Mutating a nanobody against a Lacticaseibacillus putative minor capsid protein

The target, a putative minor capsid protein from Lacticaseibacillus: MSVIQPDRAWLNDTVTVERFLGEGDYNKPTYDKAITLAPVRVDLTKDFSGVGANRTIVANATVFLFAAYTAGYPDAIDDSWLQARLTFNDHQYKVVDWSSHEEPDSSAPFSIELKVI

The starting nanobody, numbered sequentially along its chain: QVKLEESGGGLVQAGRSLRLSCAASEHISRNYIMGWFRQAPGKERESVAVIFLGDGGTSYADSVKGRFTISRDNAKKTLYLQMNSLKPEDTAVYYCAAIRMLTMRVDSWGQGTQVTVSS

A model of the two together, with the target as the first chain:
Amino acid sequence: MSVIQPDRAWLNDTVTVERFLGEGDYNKPTYDKAITLAPVRVDLTKDFSGVGANRTIVANATVFLFAAYTAGYPDAIDDSWLQARLTFNDHQYKVVDWSSHEEPDSSAPFSIELKVI
Amino acid sequence: QVKLEESGGGLVQAGRSLRLSCAASEHISRNYIMGWFRQAPGKERESVAVIFLGDGGTSYADSVKGRFTISRDNAKKTLYLQMNSLKPEDTAVYYCAAIRMLTMRVDSWGQGTQVTVSS
């Protein structure tokens, strides 16, 4: 199966991500130090679940990281990334889902998808 | 598997235009990239132009910027490449591809259409 290497020119966005550490005494969220992820690709198209009048928004945007290019690419991604605060173009989003893929032949990291709301 | 069929290639004089079409057998989802690639004799296949089906963003090889335009007609499930101001260096077999964005794996290639640009 053919694999195309992503062209660096396809990635032109920068985001920052702050890992969620929990809520304080007044239900205020607390976050870890911001990590800059660049370059990435941000797709602002909304993602929906369900059909017709019962559709719900499951993501307001999707962020694609590529291990070959993205500075700050995480060593591991897991559910500790849920509820992270993601900032893009001065708008804040919350990470609600993730997925990751490895290179087919080596198990090396290839890409991460973050869905944000 | 989606099937892709290219058309519109041919022999054309330098400075003239051609429009390539790529018809898809079924709808291709927003998490794909569609693109035109080309392979000249003795060279490796190279990216020419891509369109991201999610947000409609495009990207072009430097050698074709300002001369080529990629577009898509979702109702007709057809990808287009408008090639203006053609040069002999544009001579190649042109391929249409559907690529999964997250993995960069090509789900489908077309069979290719020859473009030959004469001086």

All structures and binding effects here are computational predictions, with no experimental measurement behind them.

1. What happens when the starting nanobody receives N31S and M34L in CDR1 and R105E in CDR3? Result: The variant is predicted to bind more tightly and becomes the template for further mutations. Neither CDR1 position touches the target consistently, before or after. E105 keeps the arginine's contact with target M1 and adds V3. Binder L102 also reaches target F64, while binder R30 loses its salt bridge to target D43 and its hold on T45. No single mutation can be credited.

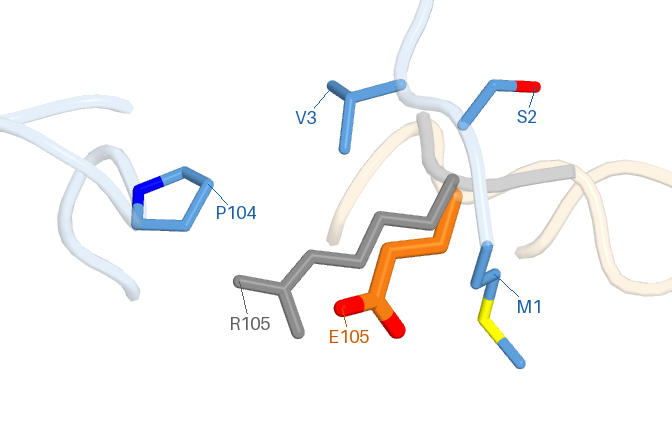
R105E beside target M1, S2, V3 and P104, with the old side chain gray, the new one orange and target residues blue. Only one of the repeated predictions is pictured each time, with dashes for its possible hydrogen bonds; the text follows the consensus of the predictions, so the two can differ.

2. How does the template respond to G54H in CDR2 with T103S and E105M in CDR3? Result: This variant ranks far lower and is dropped. In the template, the G54 backbone hydrogen-bonds to target T45, while T103 and E105 rest against target H101 and the N-terminus, respectively. The variant cannot be placed reliably, so the cause stays open.

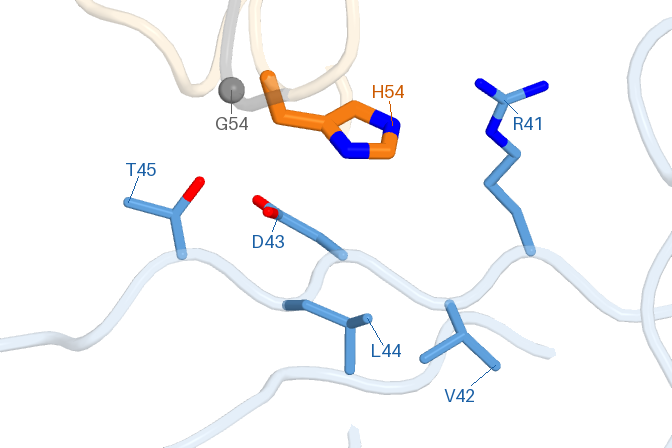
G54H with target residues R41 through T45.

3. What does shortening a CDR3 side chain with I99V do? Result: Predicted binding is stronger, and V99 joins the template. Both side chains lie against target I4, so the contacts do not explain the gain. Valine, one carbon smaller, may simply fit more comfortably.

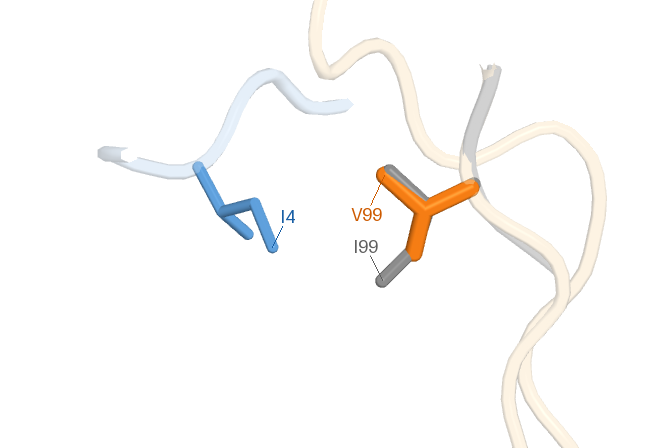
I99V next to target I4.

4. What about G54K, alone in CDR2? Result: The variant scores far below the template, which stands. Its binding mode is uncertain. Glycine has no side chain and allows unusual backbone angles, so either may be needed to bring this loop up to target T45. That would also fit the histidine variant.

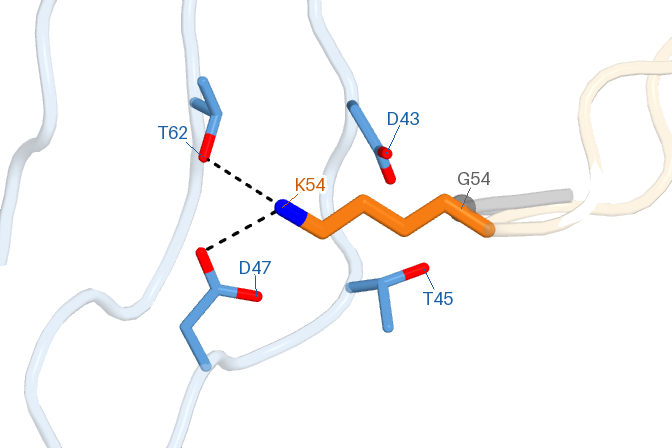
G54K among target D43, T45, D47 and T62.

5. What follows from E105N and V106L, neighbours in CDR3? Result: The modelled interaction gets much weaker, and neither is kept. The nanobody repositions, losing the contact of E105 with target M1 and the main-chain hydrogen bond between V106 and target S2. Binder W109 also lets go of S2, and binder M101 leaves target R41. Valine favors extended backbones and may support pairing with the target's N-terminus, though it is not tested separately.

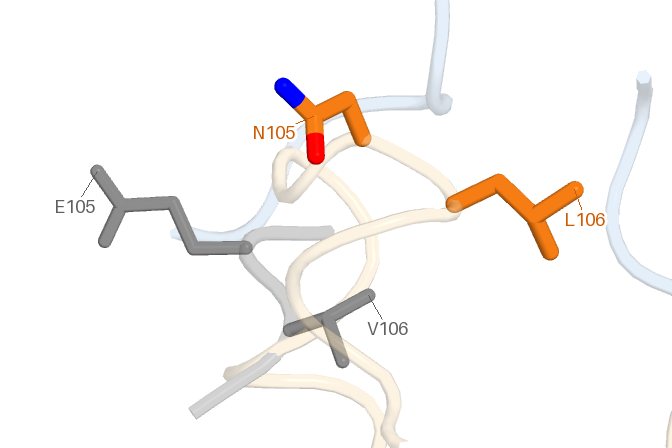
V106L and E105N, with the old binder laid onto the new pose and no target residue near enough to draw.

6. How does an aromatic ring fare in CDR3, with L102F? Result: The variant is predicted to bind far more weakly, so leucine stays. L102 nestles among target F64, S111, I112 and E113, with a backbone hydrogen bond to S111. No dependable complex emerges with phenylalanine. Its larger, rigid ring is probably the wrong shape for this site.

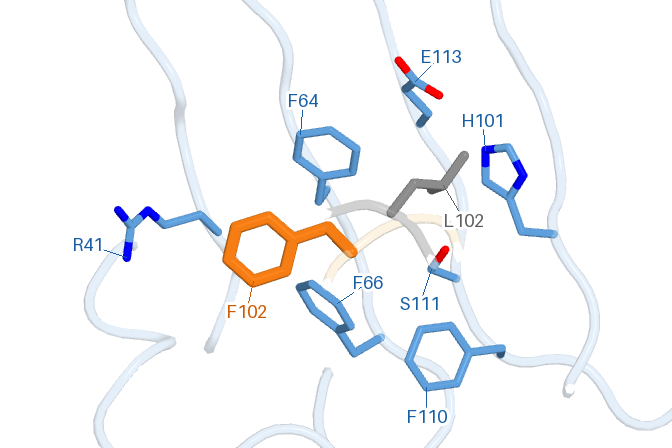
L102F surrounded by target F64, F66, H101, F110, S111 and E113.

7. What do R30T and Y32H do in CDR1? Result: The variant ranks higher and is the new template. R30 only grazes target T45 and K46, and T30, Y32 and H32 make no lasting contact. The additions lie elsewhere: framework residue F37 meets target W10, and binder R100 meets target M1. The effect may be indirect, and belongs to the pair.

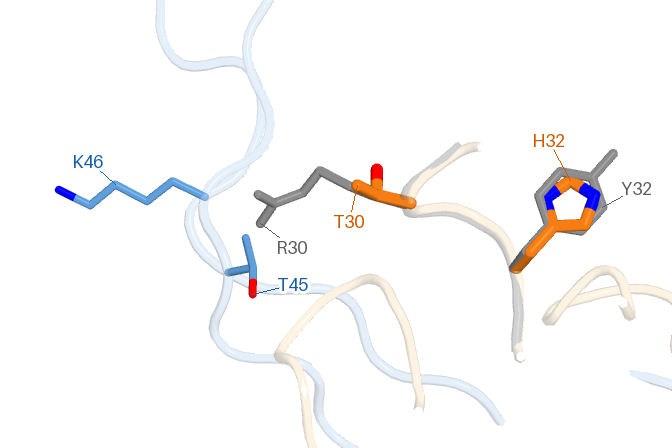
R30T and Y32H, shown with target T45 and K46.

8. What comes of exchanging a charge for a hydrophobic group in CDR3, with D107L? Result: Predicted binding is essentially unchanged, and the template keeps D107. Aspartate only brushes target M1, and leucine finds no regular partner. Binder R100 loses its contact with M1 at no evident cost. A hydrophobic side chain seems to offer little without a surface to cover.

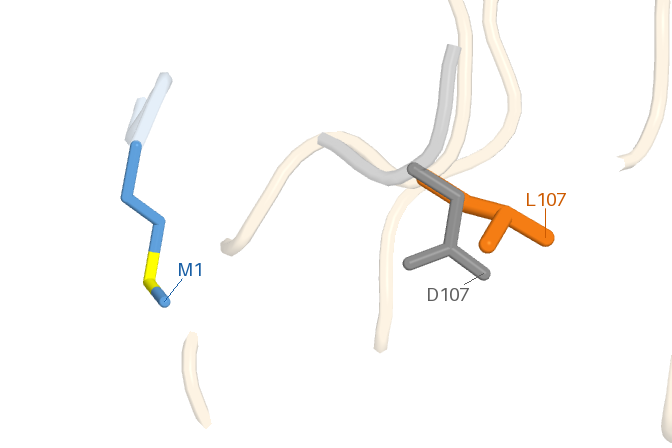
D107L near target M1.

9. What is the effect of F52L with D55N in CDR2? Result: Predicted binding is much weaker, and the pair is discarded. L52 still touches target W10 and R41, but the salt bridge from D55 to R41 becomes a hydrogen bond from neutral N55. The nanobody settles differently, gaining contacts with target V3, D7 and T45 while losing others, including the G54 hydrogen bond to T45. Removing the ring, the charge or both could be responsible.

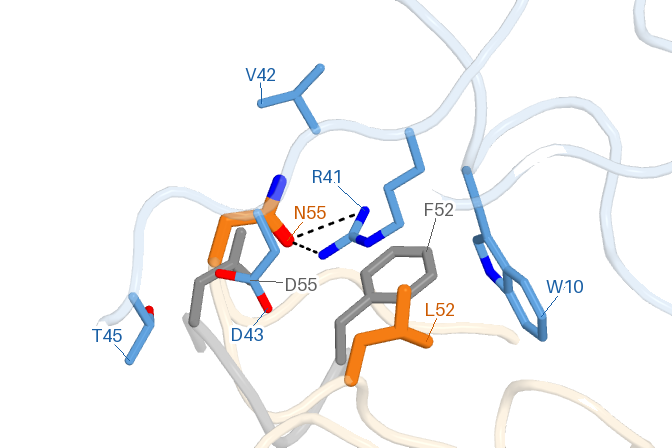
D55N and F52L with target W10, R41, V42, D43 and T45.

10. How do G57R and S59T in CDR2 compare with the template? Result: The variant scores far below it and is set aside. The original residues hardly reach the target. Now R57 forms a salt bridge with target D13 and a hydrogen bond to the V42 backbone, and T59 leans on target A9 and W10. However, R57 also presses against the target's positive R41, and binder D55 loses contact with target D43. Charge repulsion may outweigh the additions.

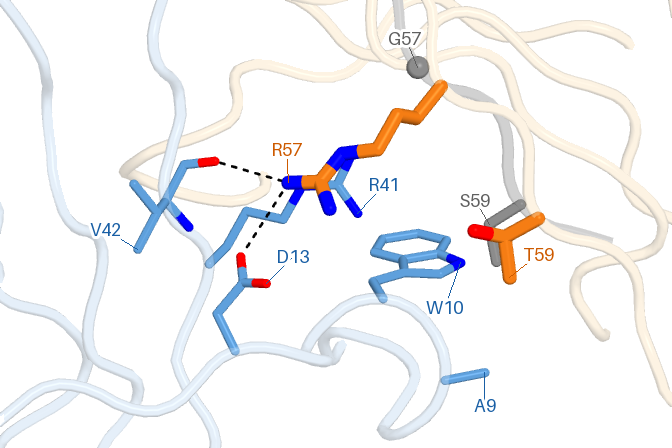
G57R and S59T alongside target A9, W10, D13, R41 and V42.

11. What if I33T in CDR1 accompanies V50L and D55K in CDR2? Result: The modelled interaction gets far weaker, leaving the template in place. The variant has no trustworthy placement. I33 and V50 both border target W10 in the template, and D55 pairs with target R41. Lysine might suit the target's nearby D43 but would repel R41, and the other mutations reshape the surface facing W10. Any could contribute.

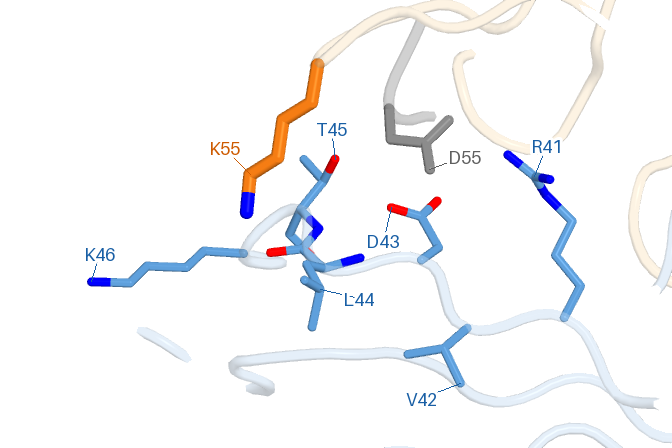
D55K with target R41 through K46, the variant laid onto the earlier design's pose.

12. Where do I33L, F52H and R100L, one in each CDR, leave the design? Result: It ranks far lower, and none is carried forward. The template's I33 and F52 both contact target W10, F52 also meets R41, and R100 touches target M1. Disturbing the fit around W10 is a plausible cause, but the predicted complex is too uncertain to tell.

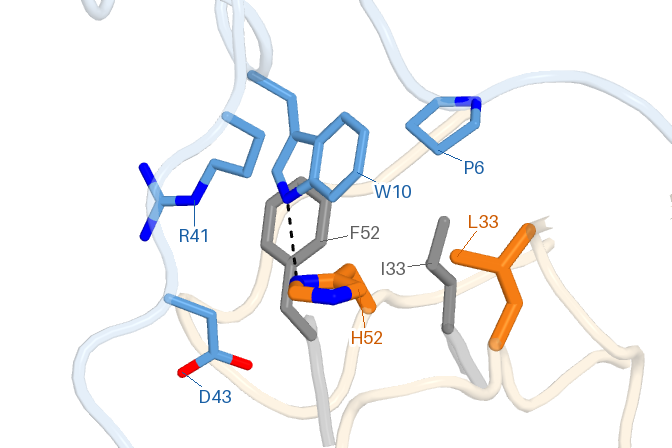
F52H and I33L with target P6, W10, R41 and D43.

13. What happens with G57S in CDR2 and the reversion E105R in CDR3? Result: The variant is predicted to bind more weakly and is not adopted. S57 gains a hydrogen bond to target R41, and R105 touches target V3 as well as M1. Binder L102 reaches target H101, but F37 parts from target W10 and R100 from M1. The direction fits a preference for glycine at 57 or glutamate at 105, without separating them.

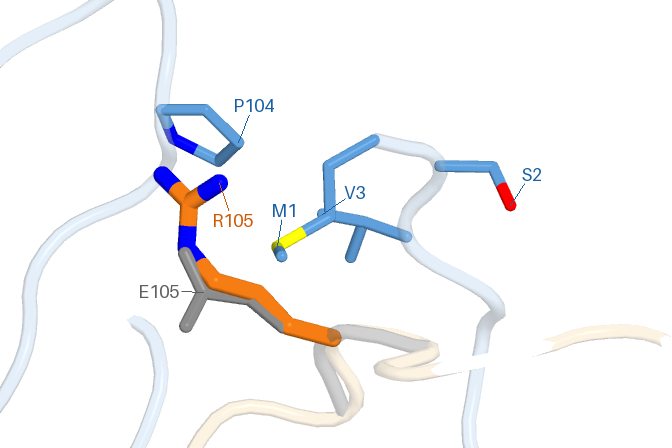
E105R beside target M1, S2, V3 and P104.

14. How does F52L in CDR2 behave alongside V99I and R100S in CDR3? Result: Predicted binding is far weaker, so the template is unchanged. L52 retains target W10 and R41, and I99 retains I4, but S100 makes none of arginine's contact with target M1. The nanobody moves, with F37 trading target W10 for V3. Both F52L variants reposition in this way, which casts suspicion on the missing ring.

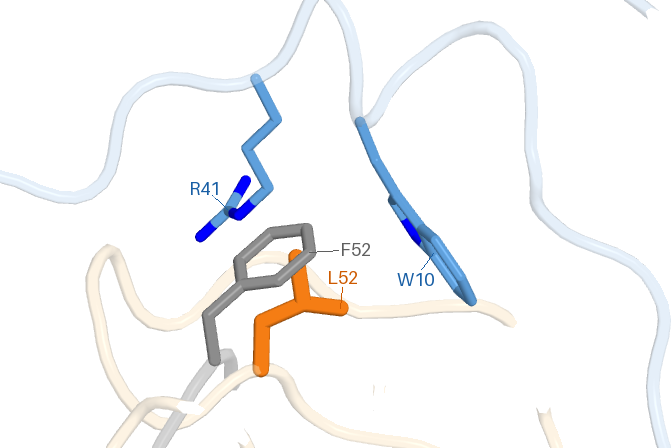
F52L facing target W10 and R41.

15. What does V99I in CDR3 do by itself? Result: The variant scores below the template, and valine remains. Position 99 still meets target I4, and E105 adds target V3, but framework residue W109 loses its contact with I4. Isoleucine's extra carbon may crowd this spot, in agreement with the earlier forward mutation.

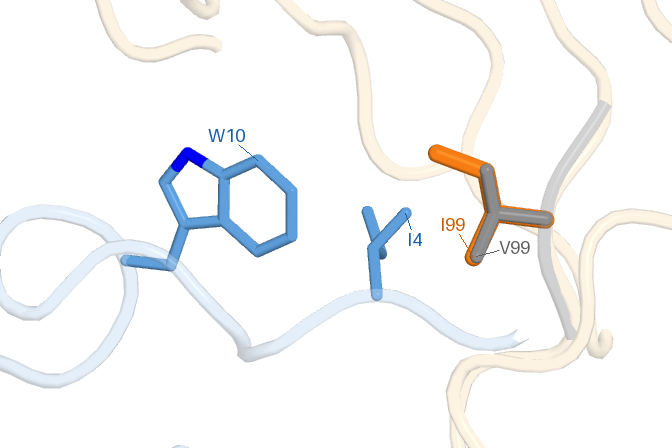
V99I with target I4 and W10.

16. What about a small polar side chain in CDR2, with F52N? Result: The variant ranks far lower and is rejected. It yields no reliable arrangement on the target. Phenylalanine offers a broad nonpolar face to target W10 and R41, which asparagine, leucine and histidine may each fail to match. Only asparagine is tested alone.

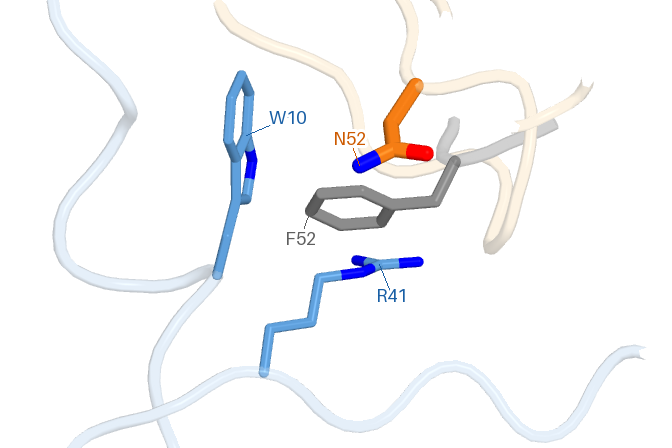
F52N facing target W10 and R41.

17. How does a long, charged side chain fare in CDR3, with T103R? Result: The modelled interaction gets much weaker, and T103 stays. Arginine keeps the contact with target H101 and adds a hydrogen bond to it, while binder V106 gains target I4. Yet binder L102 loses target F64, R100 loses M1, and D55 loses D43. The extra bulk may disturb the neighbouring fit.

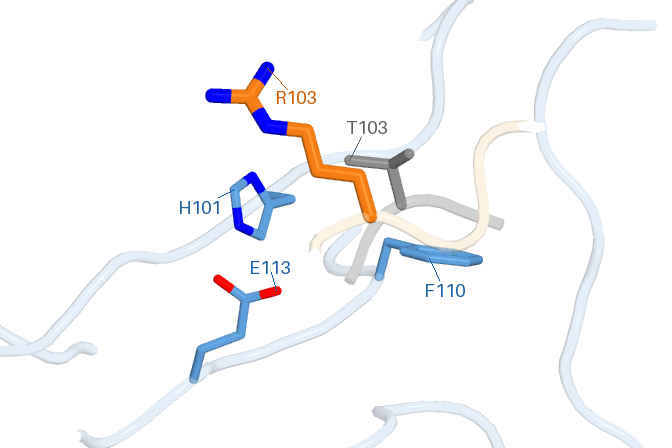
T103R among target H101, F110 and E113.

The best design overall is variant 7, which carries R30T, N31S, Y32H, M34L, I99V and R105E and ranks far above the start, with a confidently predicted interface: QVKLEESGGGLVQAGRSLRLSCAASEHISTSHILGWFRQAPGKERESVAVIFLGDGGTSYADSVKGRFTISRDNAKKTLYLQMNSLKPEDTAVYYCAAVRMLTMEVDSWGQGTQVTVSS

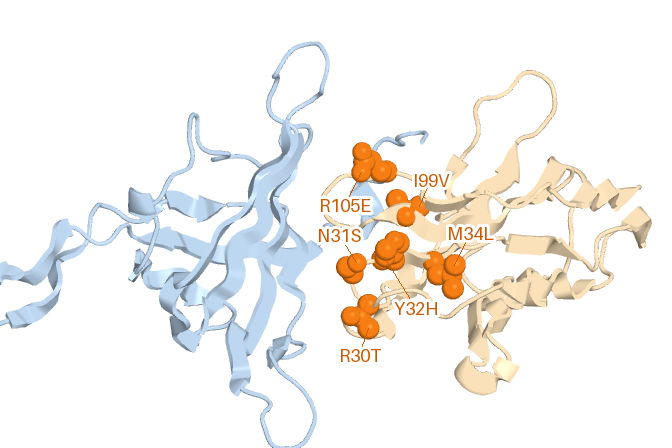
The final complex, with the target pale blue, the binder pale orange and side chains that differ from the start as orange spheres.

What does this target want from a binder? The predictions favor a hydrophobic surface around target W10, built from binder I33, F37, V50 and an aromatic F52. Beside it, they favor glycine at 54, whose backbone bonds to target T45, and apparently a negative charge at 55 for target R41.

In CDR3, the favored design sets M101 and L102 against target F64, and M104 against target I4, P6, W10, F66 and F110. The backbones of M104 and V106 pair with target I4 and S2, supported by framework W109. Position 99 prefers valine to isoleucine, 102 leucine to phenylalanine, and 103 threonine to arginine. Glutamate at 105 has support only from combined mutations.

The predictions argue against bulk at 54, loss of the ring at 52 and, less certainly, positive charge at 55 or 57 near target R41. They favor preserving the close fit of these loops, since a new hydrogen bond or salt bridge does not by itself ensure stronger modelled binding.